# An antibody Fv against archaeal NrdH-redoxin

The surface of NrdH-redoxin that this antibody covers consists mainly of a helical stretch and the loop that follows it. The helix displays isoleucines among histidine, lysine and tryptophan side chains, while the loop offers a leucine, polar side chains and exposed backbone.

Target sequence: MKILLYASPSDPWSDKAAKWLKKNKVEFEYLDVMDNHKLWIEVISKSNQLSTPVFDIDGKILVGFDEAQLSAVLT

Starting Fv: VH: QVQLLQSGAELVRPGASVTLSCKASGYDIAKHFMHWVKQTPVRGLDWIGAFILEEDFTASNQKVKGRAILTADKSSSTAYMELRSLTSEDSAVYYCTRGFLDFDSAVWGTGTTVTVSS VL: DVLMTQTPLSLPVSLGGQASISCRSSQSLLMTPGGSLLEWYLQKPGQSPKLLIYKASNRASGVPDRFSGSGSGTDFTLKISRVETEDLGVYYCFQNNILPFTFGGGTKLEIK

Predicted complex (target, then binder):
């Protein structure tokens, strides 16, 4: 299972998302969208919006941090 | 110094197409989004879409429903918007801007007036 | 589409006075680093729009500190202290969070 987290370091919801994945021992790649336009384009292309966090879980796109939704997809 | 110079006024017939140009100076247009904005007295400002040449990526407003084609040419440092199947509702001032996703680095073009009349 | 509602439509003000312009979004604008993706623009007569505030509360370079933005979620405010003649024009809020990006209807600032 490949998990990408599009996030911003100072965003509280991105921080909560990253902490939740770590606490649940979920492997993921942290993508800091403030680093370059390519990551902004990926967020726009996958989610049609610019807010973080955005999850890409084997191609399934989840916008925002929702523990119930994440648990359902990861199990 | 970053500048965006837009082409001159256009008078066109309903059903025709028009291509608006936006010449950039002072930066590499391939590396930044170029946005297009429509302005009318009634509706105010409407975002049309954005294009970034380096990534060949377009985001656009469904209100134009594929009638707006956004492109750019690096060698001439010029961005283009082709607007097809014109109606009187397309009569407006059109701006190009390097803004919105560049935040404090925003620069706006001078505007092009398009008049659609029979 | 996110509807951006500005009030008032017209705002008469005395020179040296204060102005407050409200912008409300039909959907919550989610937080990003540095604030909500909400901007304020001024369009002076005969000119292109000029960025005043980005991410709800950050002043653009060269914008006087008498301009301030605040708010989050659905409610945003632009305040102008000590209004000067160069502040006259139409103010627009703009959300660059949810596609398509959308503008408010504008607020005309004019002298009493």
């Amino acid at each position: 299972m490949k998990i990408l987290l599009y996030a911003s370091p100072s965003d509280p919801w991105s921080d909560k998302a990253a902490k939740w994945l770590k606490k649940n021992k979920v492997e993921f790649e942290y993508l800091d969208v403030m680093d370059n336009h390519k990551l902004w384009i990926e967020v726009i292309s996958k989610s049609n919006q610019l807010s973080t966090p955005v999850f890409d879980i084997d191609g399934k796109i989840l916008v925002g941090f929702d523990e119930a939704q994440l648990s359902a997809v990861l199990t | 110094q970053v500048q965006l110079l837009q082409s001159g006024a256009e008078l066109v017939r309903p059903g025709a197409s028009v291509t608006l140009s936006c010449k950039a100076s002072g930066y590499d247009i391939a590396k930044h989004f170029m946005h297009w904005v429509k302005q009318t007295p009634v509706r105010g400002l409407d975002w049309i879409g954005a294009f970034i040449l380096e990534e060949d990526f377009t985001a656009s407003n469904q209100k134009v429903k594929g009638r707006a084609i956004l492109t750019a040419d690096k060698s001439s440092s010029t961005a283009y918007m082709e607007l097809r199947s014109l109606t009187s509702e397309d009569s407006a001032v059109y701006y190009c801007t390097r803004g919105f996703l560049d935040f404090d680095s925003a620069v706006w073009g001078t505007g092009t007036t398009v008049t659609v009349s029979s | 589409d996110v509807l951006m509602t500005q009030t008032p439509l017209s705002l008469p003000v005395s020179l040296g006075g204060q102005a407050s312009i409200s912008c409300r979004s039909s959907q919550s604008l989610l937080m990003t680093p540095g604030g909500s993706l909400l901007e304020w623009y001024l369009q002076k007569p005969g000119q292109s729009p000029k960025l005043l505030i980005y991410k709800a509360s950050n002043r653009a370079s060269g914008v006087p500190d008498r301009f301030s933005g605040s708010g989050s979620g659905t409610d945003f405010t632009l305040k102008i202290s000590r209004v000067e003649t160069e502040d006259l024009g139409v103010y627009y809020c703009f959300q660059n969070n949810i596609l398509p990006f959308t503008f408010g209807g504008g607020t005309k600032l004019e002298i009493k």

Binder residues carry the prefix HC (heavy chain) or LC (light chain), and unprefixed residues belong to the target. Numbering is sequential along each chain and follows no antibody scheme. Every structure, and every gain, loss or tie in binding, is a computational estimate rather than a measurement.

At the start, HC Phe33, HC Glu55 and HC Phe57 gather around Ile41, and the backbone of HC Lys31 hydrogen-bonds to His37. The light chain follows the loop from Asn48 to Ser51. Each round mutates the best design so far, called the reference, and is judged against it.

## The heavy chain along the helix

Round 1 tests HC F33Y in CDR-H1, where the phenylalanine rests against Ile41. The variant probably binds the target worse, according to the prediction. No reliable pose emerges. Since tyrosine differs only by a hydroxyl, the site may lack room or a hydrogen-bond partner for that group. HC Phe33 stays.

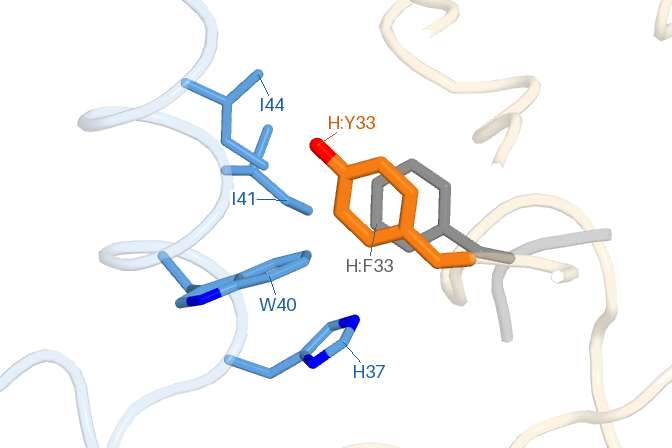
HC F33Y beside target His37, Trp40, Ile41 and Ile44, with the old side chain gray, the new one orange and target residues blue. In every panel, a dashed line is a polar contact in that particular model; a bond that most other predictions lack is treated as absent in the text.

Round 2 combines HC E55Y in CDR-H2 with LC L37F in CDR-L1. The glutamate touches Ile41, and the leucine touches Leu50. The variant is predicted to gain affinity, and it becomes the reference. HC Tyr55 lies against both Lys38 and Ile41, LC Phe37 keeps the Leu50 contact, and HC Leu101 now meets Trp40. An aromatic ring plausibly suits an isoleucine and the aliphatic stem of a lysine better than a carboxylate does, but the credit cannot be divided between the mutations.

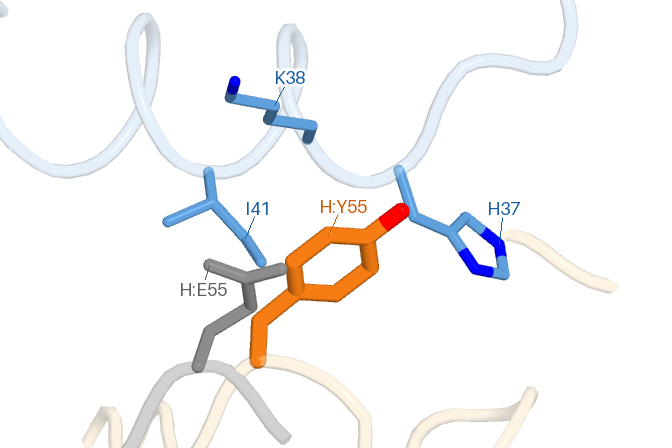
HC E55Y with target His37, Lys38 and Ile41.

Round 3 introduces HC F57Q, replacing a CDR-H2 ring that spans Ile41 and Ile44. Think of this mutation as a large downgrade to predicted binding. The variant cannot be placed on the target with confidence. A flexible, polar amide is probably a poor cover for the isoleucines, and the phenylalanine is retained.

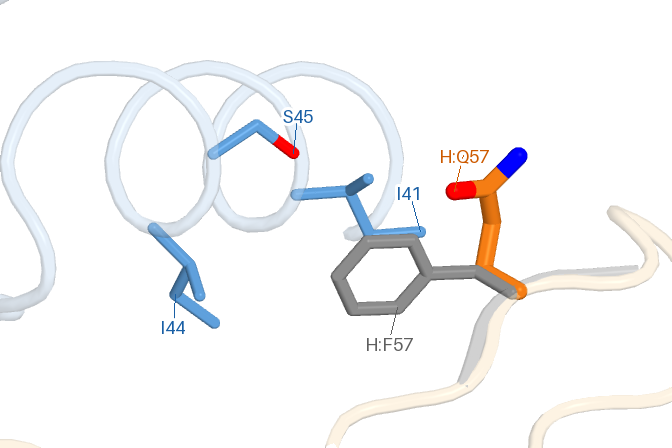
HC F57Q laid onto the earlier design's pose, with target Ile41, Ile44 and Ser45.

Round 4 makes HC I52Y, also in CDR-H2, where the isoleucine contacts His37. The mutation strengthens computed binding and joins the reference. HC Tyr52 hydrogen-bonds to His37 while lying against both His37 and Ile41. The likely advantage is that one side chain supplies a broad nonpolar face and a polar partner for the imidazole. The light chain adjusts too: LC Thr32 takes over the Asp11 contact from LC Pro33 and bonds to Thr52, and LC Asn97 gains a hydrogen bond to the Leu50 backbone.

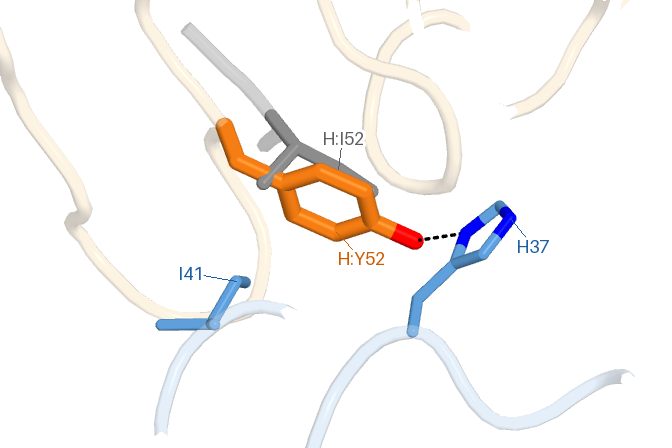
HC I52Y with target His37 and Ile41.

Round 5 pairs HC Y55N with HC L101Y. The tyrosine covers Lys38 and Ile41, and the leucine, in CDR-H3, touches Trp40. In the prediction, the binder bearing both underperforms the reference by a wide margin, and its pose is uncertain. Lost coverage at HC 55, added bulk at HC 101, or both could be responsible. Neither mutation is kept.

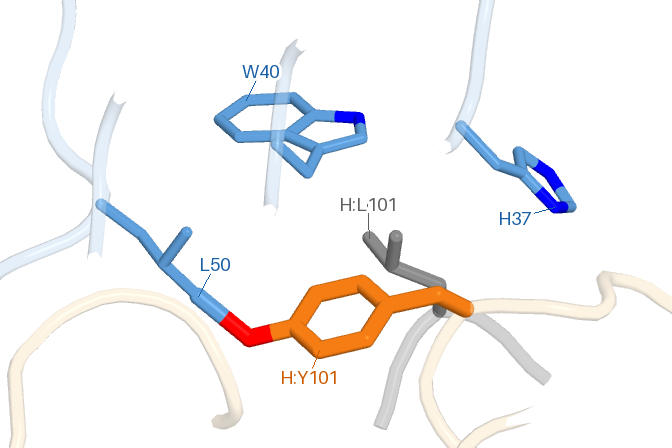
HC L101Y with target His37, Trp40 and Leu50.

Round 6 changes the tyrosine over Lys38 and Ile41 alone, with HC Y55R. This binder is expected to stick to the target far worse than the reference. No dependable pose is found. Arginine gives up the ring and would bring positive charge close to Lys38, either of which could be costly. HC Tyr55 remains.

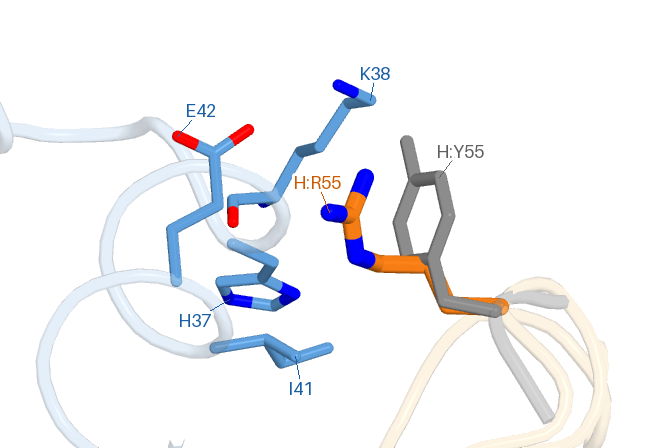
HC Y55R laid onto the earlier design's pose, with target His37, Lys38, Ile41 and Glu42.

## CDR-H3 and its neighboring loops

Round 7 tests HC L101I at the leucine that contacts Trp40. The variant is predicted to bind the target about equally well. The isoleucine touches Leu50 instead, as does LC Phe101. Meanwhile, the LC Thr32 bond to Thr52 disappears, along with contacts from LC Pro33 to Met34 and from LC Phe37 to Trp40. A nonpolar side chain of the same size seems acceptable here even when the contacts rearrange. The reference keeps its leucine.

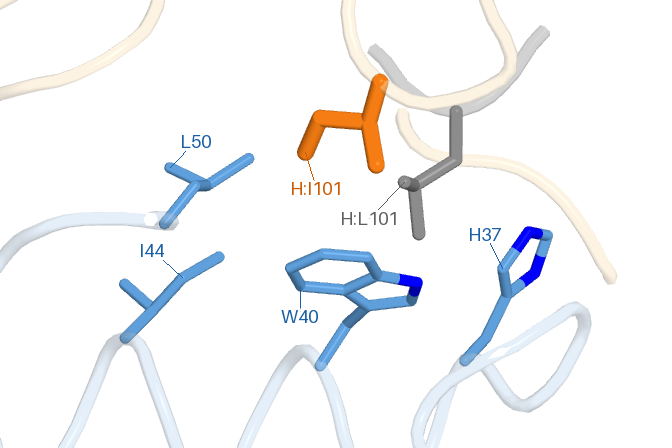
HC L101I with target His37, Trp40, Ile44 and Leu50.

Round 8 makes LC T32S in CDR-L1, where the threonine touches Asp11 and hydrogen-bonds to Thr52. The variant is expected to keep roughly the affinity of the reference. Serine only grazes Asp11 and lacks the Thr52 bond. HC Phe33 gains contact with His37, while LC Phe37, LC Leu99 and LC Phe101 lose their contacts with Trp40, Asn48 and Ile44, respectively. The threonine's interactions appear dispensable, but with no gain from serine it stays.

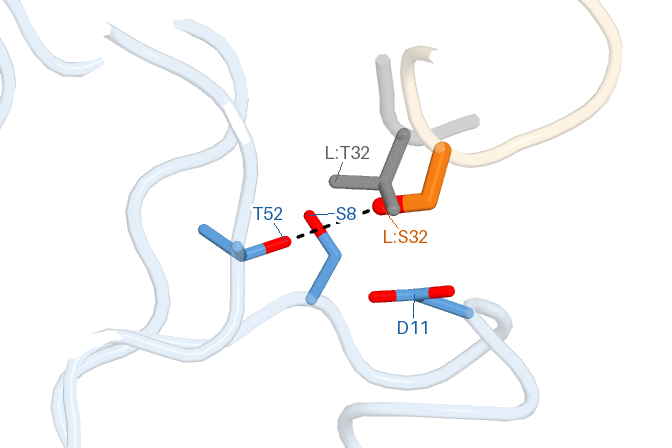
LC T32S with target Ser8, Asp11 and Thr52.

Round 9 introduces HC Y52G, removing the side chain that bonds to His37 and covers His37 and Ile41. On the computed evidence, this is a severe downgrade to binding. The complex has no trustworthy pose. Glycine can provide neither the ring nor the hydroxyl, and it may also loosen CDR-H2. The tyrosine is kept.

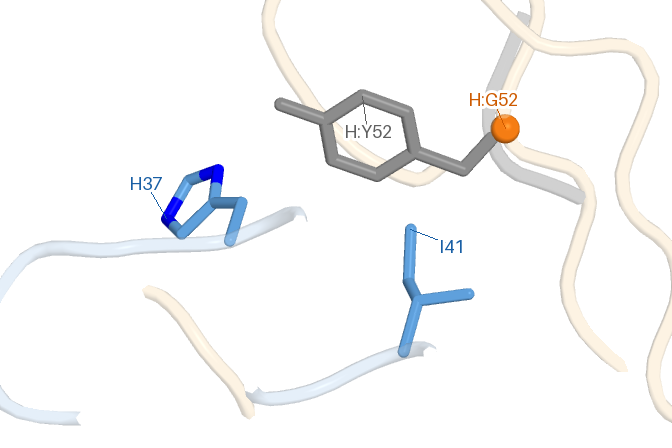
HC Y52G laid onto the earlier design's pose, with target His37 and Ile41.

Round 10 returns to the leucine beside Trp40 with HC L101R. The mutation weakens predicted binding and is dropped. Arginine reaches both Trp40 and Leu50 and even hydrogen-bonds to the Leu50 backbone. However, CDR-L1 loses the LC Leu30 backbone bond to Ser51, the LC Thr32 bond to Thr52 and the LC Pro33 contact with Met34. The new bond may not repay the cost of fitting a long, charged side chain into nonpolar surroundings.

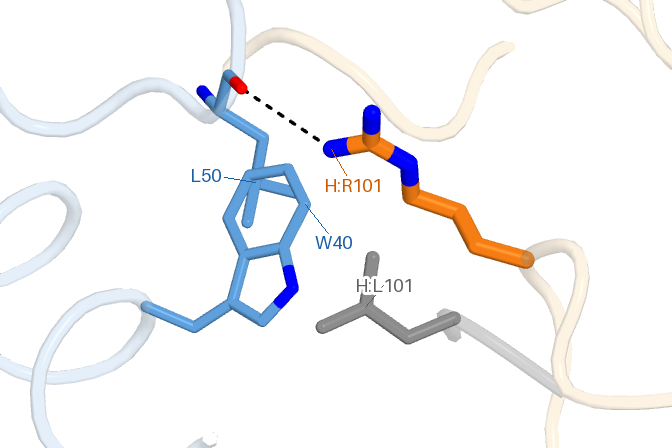
HC L101R with the old binder laid onto the new pose, beside target Trp40 and Leu50.

Round 11 tests LC N96V in CDR-L3, where the asparagine only brushes Leu50. The binder bearing it performs like the reference in the prediction. Valine makes equally scant contact, so the position probably lies too far from the target for added hydrophobicity to help. The reference is unchanged.

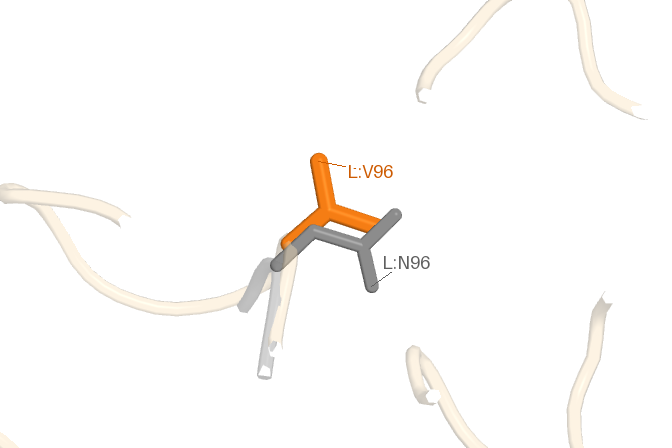
LC N96V, with no target residue near enough to be drawn.

Round 12 makes HC F103W at a CDR-H3 residue with no consistent target contact. This binder is predicted to stick to the target better than the reference, and takes its place. The tryptophan has no consistent contact either, and the contacts from LC Phe37 to Trp40 and from LC Leu99 to Asn48 are lost. The contacts do not explain the gain. An effect on loop shape or on the pairing of the chains is possible, but conjectural.

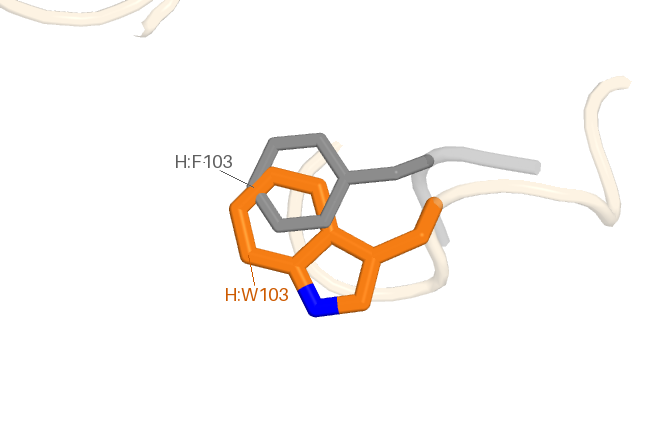
HC F103W, with no target residue near enough to be drawn.

## The nonpolar surface from Trp40 to Leu50

Round 13 combines HC Y52V with LC F37L. The tyrosine engages His37 and Ile41, and the phenylalanine touches Leu50. The variant is predicted to bind the target far worse, and it yields no convincing pose. Loss of the tyrosine's reach and hydrogen bond would agree with rounds 4 and 9, although the return to leucine at LC 37 may contribute. Both aromatic residues stay.

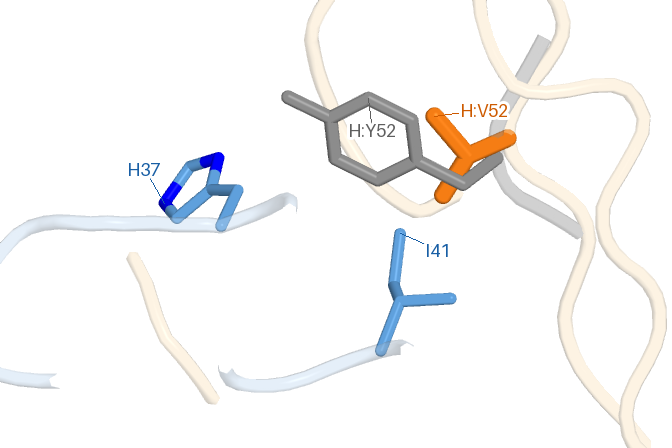
HC Y52V laid onto the earlier design's pose, with target His37 and Ile41.

Round 14 tests HC F57V at the ring spanning Ile41 and Ile44. The variant is expected to lose much of its affinity and is set aside. Its placement on the target is unresolved. Valine is nonpolar yet fares badly, as glutamine does, which suggests that this position needs the size or flat shape of a ring as well as hydrophobicity.

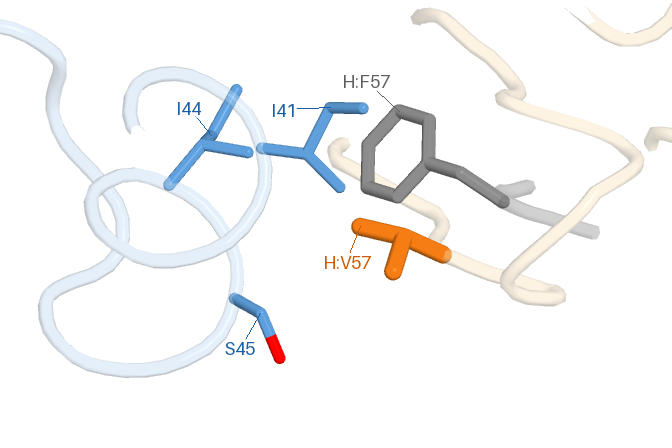
HC F57V with target Ile41, Ile44 and Ser45.

Round 15 joins HC F57D, at that same ring, with LC P33G in CDR-L1, where the proline now rests against Pro12. Think of the pair as a major downgrade to modelled binding. Again no pose is secure. A small, charged residue over the isoleucines could account for the loss, given the other HC 57 variants, so the cost of removing the proline is unknown. Neither mutation is carried forward.

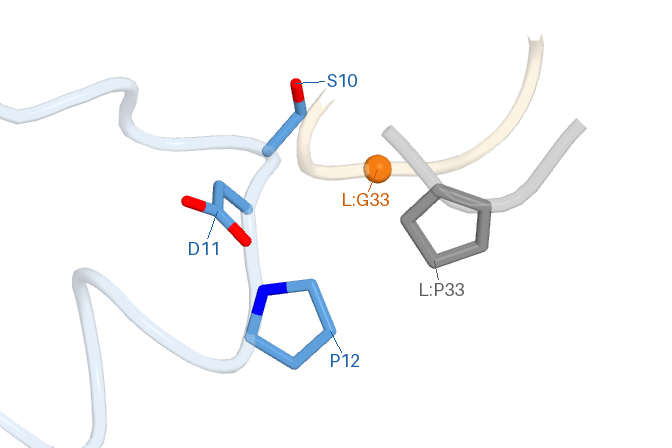
LC P33G laid onto the earlier design's pose, with target Ser10, Asp11 and Pro12.

Round 16 introduces HC L101W, where the leucine of the current reference touches Trp40 and Leu50. The mutation weakens computed binding, and leucine stays. Tryptophan keeps those contacts and adds Ile44, while LC Pro33 gains Ser10. Wider contact therefore does not account for the result. Taken with the isoleucine and arginine variants, it suggests a space best filled by a medium-sized aliphatic side chain.

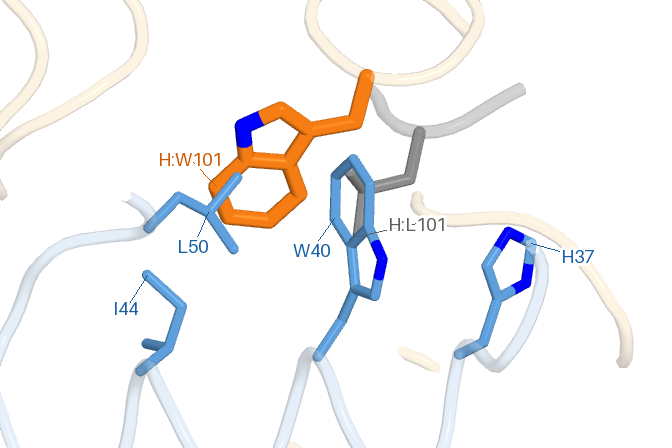
HC L101W with target His37, Trp40, Ile44 and Leu50.

Round 17 makes LC F101E in CDR-L3, where the phenylalanine lies against Ile44. The binder bearing it is predicted to underperform the reference greatly and is discarded. Glutamate holds no consistent contact with the target. The likely cause is the exchange of a nonpolar cover for a charged group that is better solvated by water.

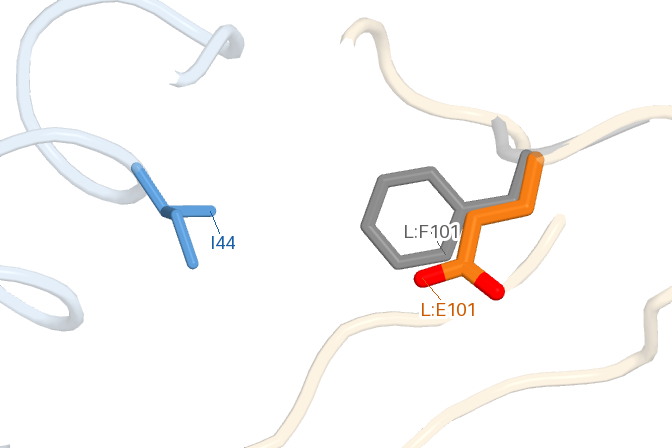
LC F101E with target Ile44.

## The whole interface

The best design is the reference from round 12, carrying HC I52Y, HC E55Y, HC F103W and LC L37F. Its predicted binding is far better than that of the starting Fv, and its interface is modelled with moderate confidence.

Final Fv: VH: QVQLLQSGAELVRPGASVTLSCKASGYDIAKHFMHWVKQTPVRGLDWIGAFYLEYDFTASNQKVKGRAILTADKSSSTAYMELRSLTSEDSAVYYCTRGFLDWDSAVWGTGTTVTVSS VL: DVLMTQTPLSLPVSLGGQASISCRSSQSLLMTPGGSFLEWYLQKPGQSPKLLIYKASNRASGVPDRFSGSGSGTDFTLKISRVETEDLGVYYCFQNNILPFTFGGGTKLEIK

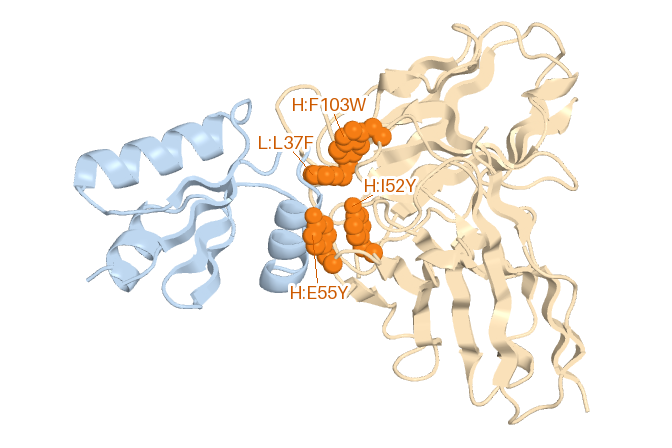
The final complex, with the target pale blue, the binder pale orange and the side chains that differ from the start as orange spheres.

The predictions favor a cluster of aromatic side chains around Ile41 and Ile44. That means phenylalanine at HC 33, HC 57 and LC 101, tyrosine at HC 52 to bond with His37, and tyrosine at HC 55 to cover Lys38 and Ile41. Beside Trp40 and Leu50, they favor leucine or isoleucine at HC 101. Tryptophan at HC 103 helps for reasons the contacts leave open, and LC Phe37 against Leu50 is supported only in combination with other mutations.

Along the target loop, the model relies on hydrogen bonds from LC Leu99 to Asn48, from LC Asn97 to Leu50 and Ser51, and from LC Leu30 to Ser51, although these binder residues are never mutated. LC 32 and LC 96 tolerate the substitutions tried. The predictions argue against small or polar replacements for the central rings, a hydroxyl on HC Phe33, charge at LC 101, arginine at HC 55, and long or bulky side chains at HC 101, even when they touch more of the target.